Scientist: How does a nanobody grip a helical surface where leucines and alanines lie among charged side chains? The target is 4a-hydroxytetrahydrobiopterin dehydratase from Bacteroidota.

Target: MYWNKEEEKISKEFTFKNFKEALNFVNQVGELAEAMNHHPDILLHDYKKVTISLTSHDKGHVTDRDHQLASKIDALV

Starting nanobody: QVQLQESGGGLVQPGGSLRLSCAASGSIASFSLLGWYRQPPGKQREWVATILSSGIILYADSVKGRFAISRDNAKNTVYLQMNDLKPEDTAVYYCNAKSRDLDSWGQGTQVTVSS

Structure prediction before any mutation:
């Protein structure tokens, strides 16, 4: 449960059992992002992997909103 | 604008249970996110539990397996069932309801877990 901290963003890669589970996770992240009005970059790749990247575009760096969304995304798995 | 009022807090022994209620002055069905937060003495407010309009339910690791969030749209009420309470659960508990244009908070209810 560890988010990589890079320059102006945080990111984490999640690996699932299969494509269907990865896609379901993407949809759940999407619903959470809409509810919080805060939208990550979402990359479904390599069949069953999803990389989530968060930053506050209006601020140009990571803020508490990013960490709050990250914590709730972690709770999805 | 929706007003939220928490109730059900109190003093309880370790291992005990409490059920918090959050009564809304209007419909909660329109909120995309309902949740509970808490502020322990001398600490920042921290997230506890969330229920999304879709029915997705999320918990902070510290309460997972002990707390249960639920909602009753007919009564415009959100609940937090707290079981196996520990001294570290002592805090003021706040209800939160969020939509696109609204972010409403209650005034809080005190929960104290002490011998």
């Amino acid at each position: 449960m560890y988010w990589n901290k890079e320059e102006e963003k945080i990111s984490k890669e999640f690996t699932f059992k299969n494509f269907k589970e990865a896609l379901n996770f993407v949809n759940q992240v999407g619903e959470l992002a809409e509810a919080m009005n805060h939208h990550p970059d979402i990359l479904l790749h390599d069949y069953k992997k999803v990389t989530i990247s968060l930053t506050s575009h209006d601020k140009g760096h990571v803020t508490d909103r990013d960490h709050q969304l990250a914590s709730k995304i972690d709770a999805l798995v | 604008q929706v007003q939220l009022q928490e109730s059900g807090g109190g003093l309880v022994q370790p291992g005990g249970s409490l059920r918090l209620s959050c009564a809304a002055s209007g419909s909660i069905a329109s909120f995309s996110l309902l949740g509970w937060y808490r502020q322990p003495p001398g600490k920042q407010r921290e997230w506890v539990a969330t229920i999304l309009s879709s029915g997705i339910i999320l918990y902070a690791d510290s309460v997972k397996g002990r707390f249960a969030i639920s909602r009753d749209n007919a009564k415009n009420t959100v609940y937090l069932q707290m079981n196996d309470l520990k001294p570290e659960d002592t805090a003021v508990y706040y209800c939160n309801a969020k939509s696109r244009d609204l972010d409403s908070w209650g005034q809080g209810t005190q929960v104290t877990v002490s011998s």

Colleague: It has to cover the nonpolar parts while leaving the charges access to partners or water. All structures and outcomes here are computed, not measured. Numbering is sequential along each chain, without antibody conventions, and replacements are always in the binder.

Scientist: The first trial puts phenylalanine in place of Leu33, lysine in place of Ser53 and leucine in place of Lys98. What is the expected affinity change?

Colleague: A large decrease. Leu33 and Lys98 originally rest against target Ala35 and Met36 respectively, while Ser53 has no stable contact. The variant cannot be placed reliably, so the cause is unclear.

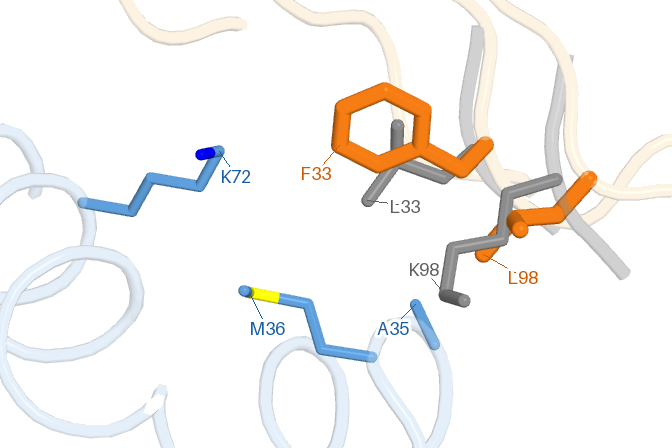
Phenylalanine in place of Leu33 and leucine in place of Lys98, overlaid on the earlier pose near target Ala35, Met36 and Lys72, with old side chains gray, new ones orange and target residues blue. The close-ups each come from a single predicted structure, whose polar contacts are dashed; the text goes by what most predictions agree on, which may be fewer bonds.

Scientist: Glycine in place of Leu33, threonine in place of Ser54 and glutamine in place of Leu58: stronger or weaker?

Colleague: Much weaker, by prediction, with no dependable pose. Ser54 normally hydrogen-bonds to target Glu31, and Leu58 covers target Leu32, Lys72, Ala75 and Leu76. A polar amide may suit that greasy patch poorly.

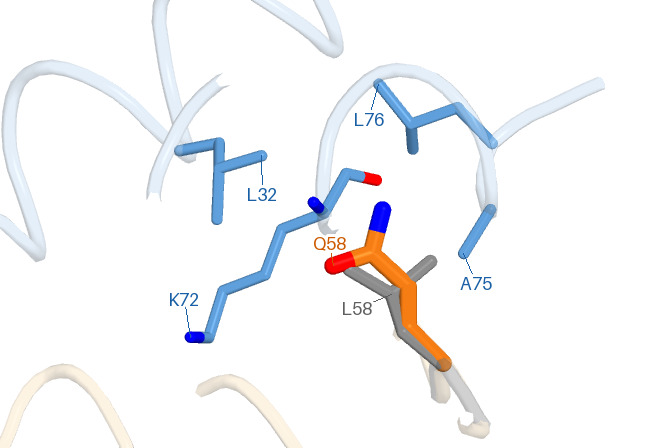
Glutamine in place of Leu58, overlaid on the earlier pose near target Leu32, Lys72, Ala75 and Leu76.

Scientist: Is serine in place of Thr50 better, worse or the same?

Colleague: Better in the prediction, making it the incumbent, our best so far. Both residues only graze target Lys72, and binder Leu33 loosens from target Ala35. The contacts don't explain the gain.

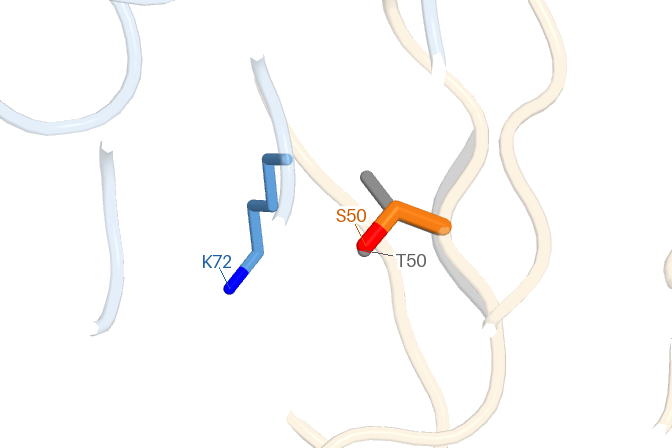
Serine in place of Thr50, beside target Lys72.

Scientist: Isoleucine in place of Leu52, valine in place of Tyr59 and glutamate in place of Lys98. Worth it?

Colleague: Probably: a gain is predicted, and all three are kept. Glu98 forms a salt bridge with target Arg65, which lysine would repel. Ile52 trades target Glu31 for Ala35, while position 59 still skims target Ala75. Binder Ser32 and Arg100 gain hydrogen bonds to the target's Ala35 backbone and Asn37, respectively. The charge reversal is an attractive explanation, but it isn't isolated.

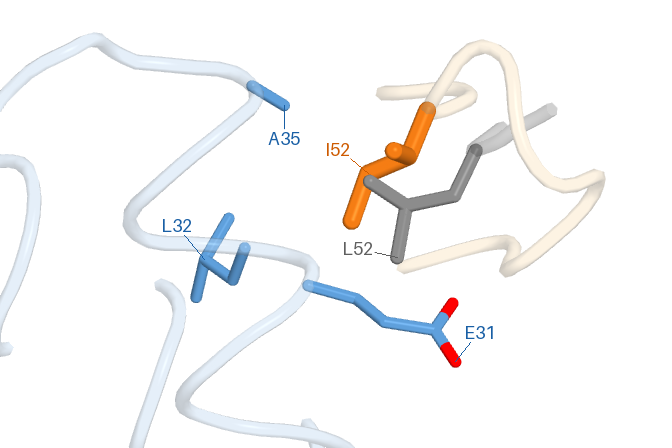
Isoleucine in place of Leu52, with target Glu31, Leu32 and Ala35.

Scientist: What change is expected from glutamine in place of Ser32, isoleucine in place of Leu33 and phenylalanine in place of Leu58?

Colleague: A steep drop in predicted affinity. Ile33 sits closer to target Ala35 and Met36, but Gln32 loses serine's backbone bond and Phe58 leaves target Ala75. Binder Tyr37 also loses its hydrogen bond to target Lys72, perhaps because bulkier residues shift the fit.

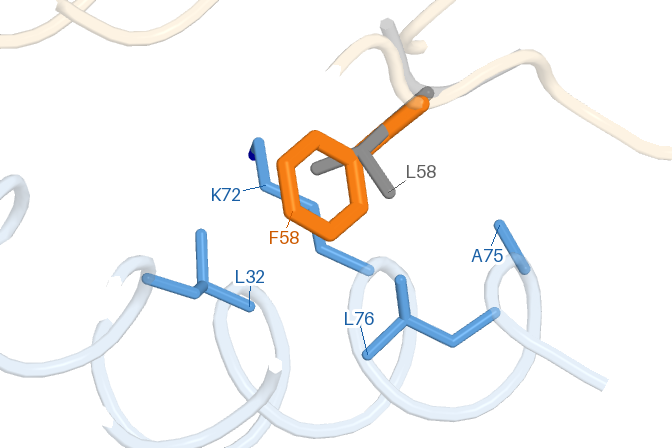
Phenylalanine in place of Leu58, with target Leu32, Lys72, Ala75 and Leu76.

Scientist: Stronger or weaker with threonine in place of Ser50, leucine in place of Ile52 and glutamate in place of Arg100?

Colleague: Weaker, as modelled. Thr50 presses closer to target Lys72 and Leu52 keeps isoleucine's partners, but Glu100 loses the hydrogen bond to target Asn37. Unlike arginine, glutamate cannot donate one.

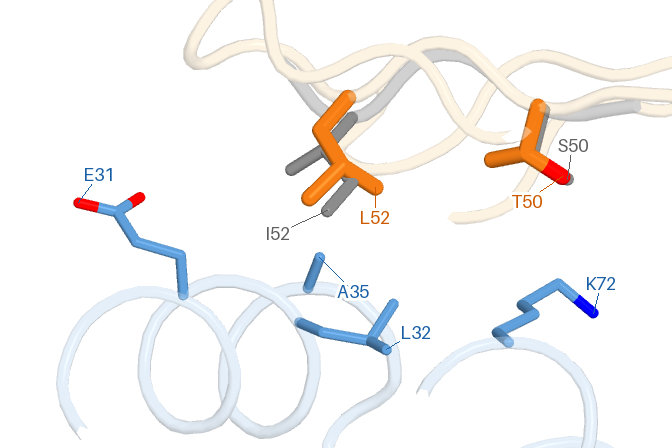
Leucine in place of Ile52 and threonine in place of Ser50, with target Glu31, Leu32, Ala35 and Lys72.

Scientist: How do isoleucine in place of Leu33, aspartate in place of Ser54 and phenylalanine in place of Val59 compare with the incumbent?

Colleague: Far worse in the prediction, with no trustworthy pose. Leu33 and Val59 make only glancing contacts beforehand. Aspartate would swap serine's hydroxyl for a negative charge beside target Glu31, so repulsion is plausible.

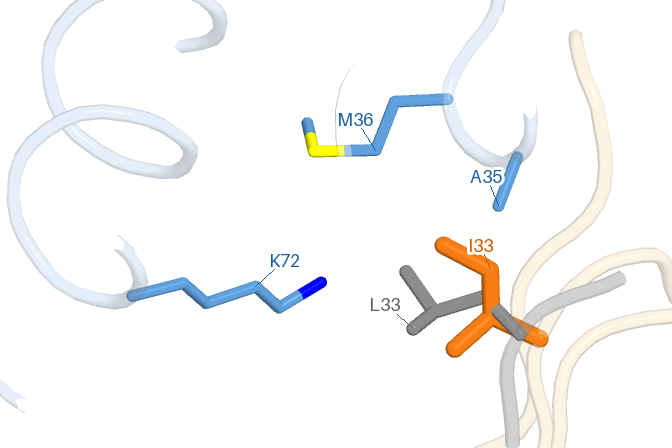
Isoleucine in place of Leu33, near target Ala35, Met36 and Lys72.

Scientist: Is it worth trying threonine in place of Ser50 and leucine in place of Ile52 with lysine in place of Arg100?

Colleague: Probably not; binding is predicted to fall. Lys100 touches target Asn37 without hydrogen-bonding, and Thr50 again leans on target Lys72. Keeping the positive charge doesn't rescue this combination, though the two reversions could be responsible.

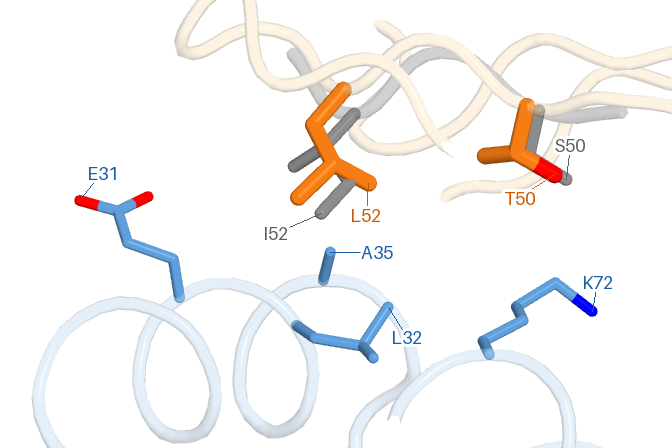
Leucine in place of Ile52 and threonine in place of Ser50, near target Glu31, Leu32, Ala35 and Lys72.

Scientist: What should we expect from glycine in place of Ser32, glycine in place of Ser54 and threonine in place of Leu58?

Colleague: A large computed loss of affinity. The glycines give up the hydrogen bonds to target Ala35 and Glu31. Thr58 retains target Ala75 and Leu76 but loses Leu32 and Lys72, so polar anchoring and nonpolar coverage shrink together.

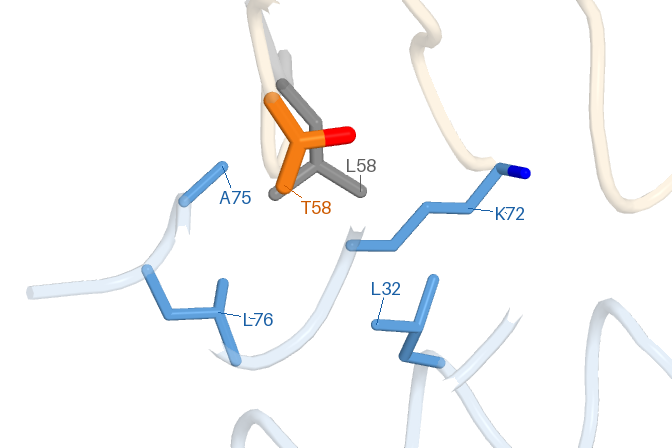
Threonine in place of Leu58, with target Leu32, Lys72, Ala75 and Leu76.

Scientist: Phenylalanine in place of Ser32, proline in place of Ser50 and tyrosine in place of Arg100: stronger or weaker?

Colleague: Predicted to be much weaker, and the pose is unresolved. The rings replace hydrogen-bond partners of target Ala35 and Asn37, and proline may distort the binder's strand.

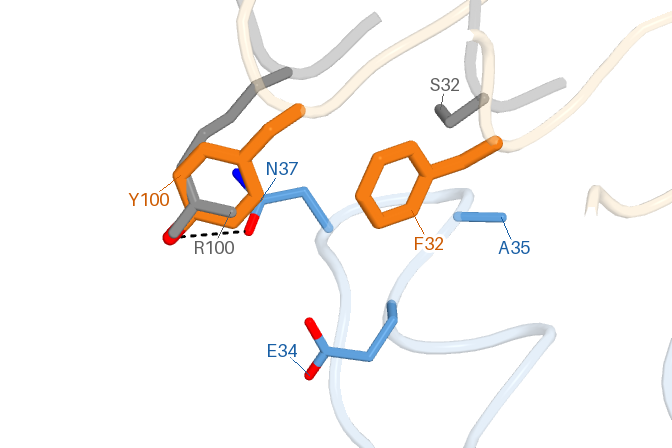
Tyrosine in place of Arg100 and phenylalanine in place of Ser32, near target Glu34, Ala35 and Asn37.

Scientist: Better or worse with methionine in place of Phe31, leucine in place of Ile56 and valine in place of Leu58?

Colleague: Better by prediction, and this becomes the incumbent. Leu56 leaves target Gln28 for Leu32 and Leu76, keeping Glu31. The smaller Val58 retains all of leucine's partners, and binder Lys64 hydrogen-bonds to target Ala75's backbone. Position 31 has no stable contact either way. Positions 56 and 58 may now share the nonpolar patch more comfortably.

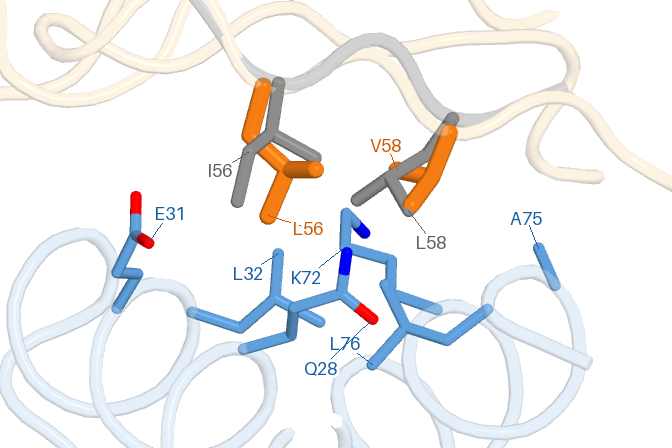
Valine in place of Leu58 and leucine in place of Ile56, with target Gln28, Glu31, Leu32, Lys72, Ala75 and Leu76.

Scientist: Are tyrosine in place of Ser32, valine in place of Ile52 and glutamine in place of Glu98 worthwhile?

Colleague: Probably not; a decline is predicted. Tyr32 loses the backbone bond to target Ala35, the shorter Val52 only brushes the helix, and neutral Gln98 forfeits the salt bridge to target Arg65.

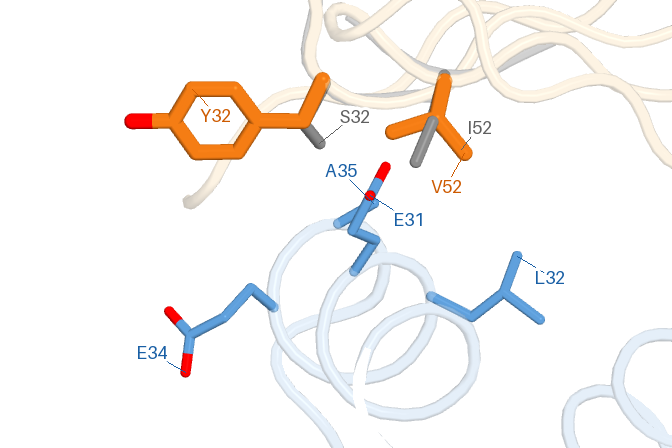
Valine in place of Ile52 and tyrosine in place of Ser32, with target Glu31, Leu32, Glu34 and Ala35.

Scientist: How does affinity change with leucine in place of Ile52, isoleucine in place of Leu56 and tyrosine in place of Val59?

Colleague: It is expected to decrease. Leu52 picks up target Leu32, but Ile56 retreats from target Leu32 and Leu76 toward Gln28, and Tyr59 merely skims target Ala75. Binder Ser54 and Lys64 lose their hydrogen bonds. Branching seems to matter even between isomers.

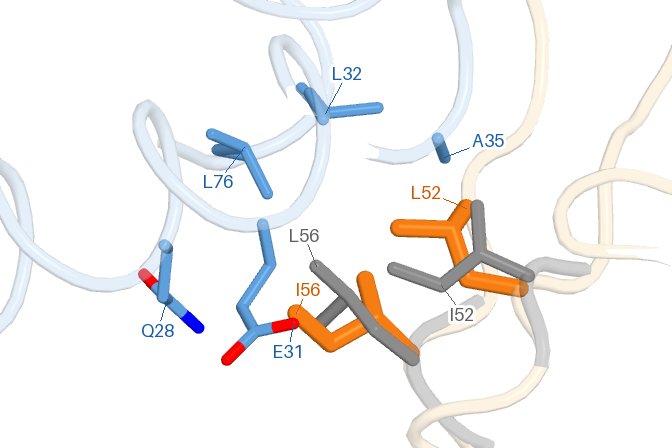
Isoleucine in place of Leu56 and leucine in place of Ile52, with target Gln28, Glu31, Leu32, Ala35 and Leu76.

Scientist: Stronger or weaker with glutamine in place of Ser50, aspartate in place of Val58 and tyrosine in place of Arg100?

Colleague: Far weaker, as computed, without a credible pose. Burying aspartate where valine meets target Leu32 and Leu76 would probably be costly, though the other replacements may contribute.

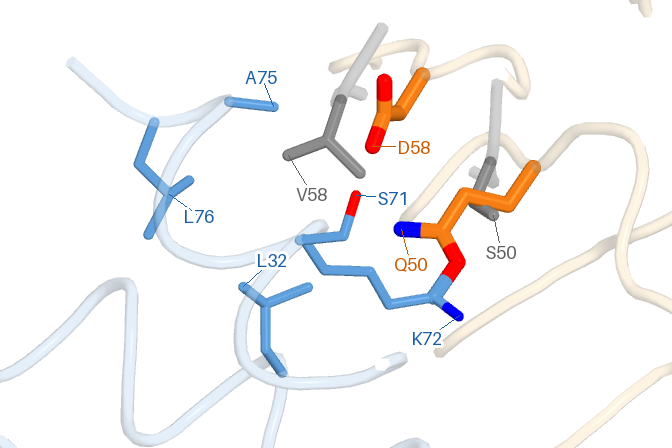
Aspartate in place of Val58 and glutamine in place of Ser50, near target Leu32, Ser71, Lys72, Ala75 and Leu76.

Scientist: Where do asparagine in place of Ser32, leucine in place of Ile52 and leucine in place of Val58 stand against the incumbent?

Colleague: Worse, the prediction says. Leu58 keeps valine's partners and Leu52 adds target Leu32, but binder Leu56 loses that contact. Asn32 and binder Lys64 make no bonds to the target backbone.

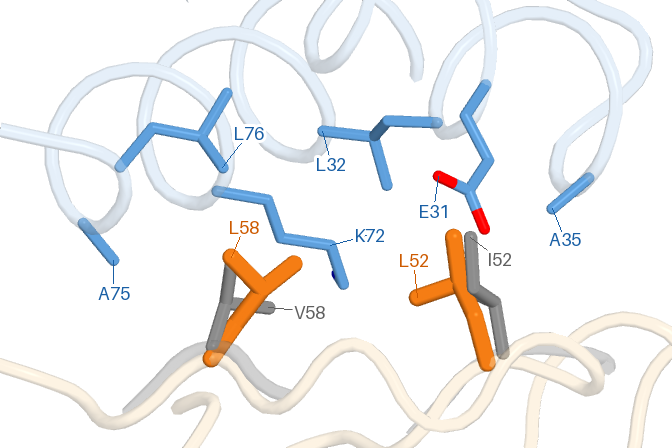
Leucine in place of both Val58 and Ile52, with target Glu31, Leu32, Ala35, Lys72, Ala75 and Leu76.

Scientist: Isoleucine in place of Ser50, alone. Worth it?

Colleague: Probably not; predicted binding falls. Ile50 lies against target Lys72, and binder Trp47 gains a hydrogen bond to target Ser71, but binder Tyr37 loses its bond to Lys72. Since serine also beats threonine, this position seems to need little bulk.

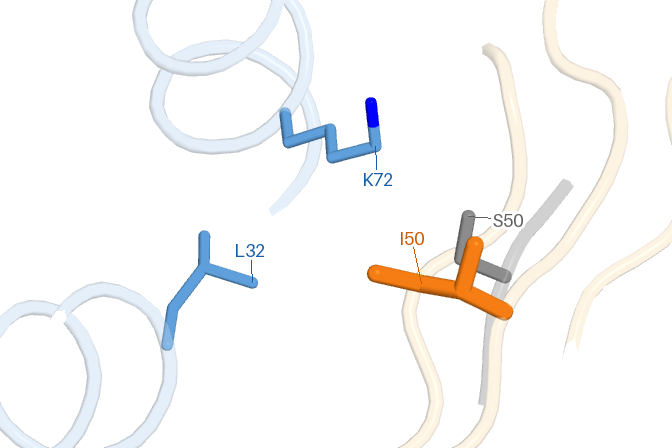
Isoleucine in place of Ser50, with target Leu32 and Lys72.

Scientist: What is expected from tyrosine in place of Ser50, tryptophan in place of Leu56 and proline in place of Val59?

Colleague: A large decrease in predicted affinity. Tyr50 reaches target Leu32 and hydrogen-bonds to target Lys72's backbone, while Pro59 stays peripheral. However, Trp56 loses target Leu32 and Leu76, and binder Val58 loses target Lys72 and Leu76. The rings may prop the surfaces apart.

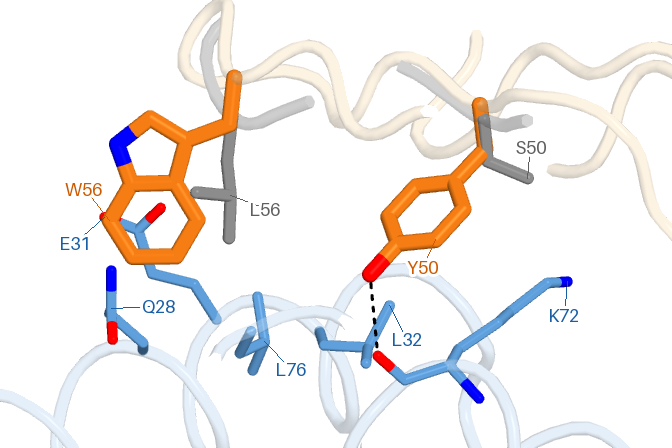
Tryptophan in place of Leu56 and tyrosine in place of Ser50, with target Gln28, Glu31, Leu32, Lys72 and Leu76.

Scientist: Which design comes out best overall?

Colleague: The one carrying Met31, Ser50, Ile52, Leu56, Val58, Val59 and Glu98, predicted to bind far better than the start: QVQLQESGGGLVQPGGSLRLSCAASGSIASMSLLGWYRQPPGKQREWVASIISSGLIVVADSVKGRFAISRDNAKNTVYLQMNDLKPEDTAVYYCNAESRDLDSWGQGTQVTVSS

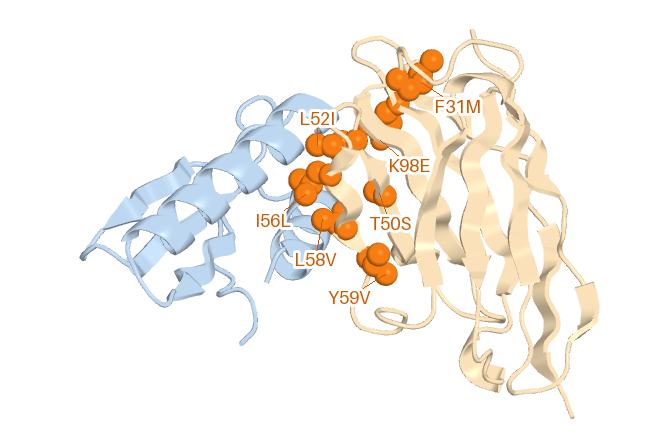
The final complex, with the target pale blue, the binder pale orange and side chains that differ from the start as orange spheres.

Scientist: So what does this target want?

Colleague: The predictions favor modest aliphatic side chains at the center: binder Leu56 and Val58 over target Leu32 and Leu76, with Ile52 against target Ala35. Binder Trp47 covers target Ser71, Lys72 and Ala75.

Around that, they favor matched polar partners. Binder Ser32 and Lys64 bond to the target backbone at Ala35 and Ala75. Binder Tyr37 pairs with target Lys72, Ser54 with target Glu31, Arg100 with target Asn37, and the acidic Glu98 with target Arg65.

Keep binder position 50 small, and avoid polar or aromatic residues at 58, an acid at 54, and replacing Ser32. Only position 50 is varied alone, so the other preferences are inferred from combinations.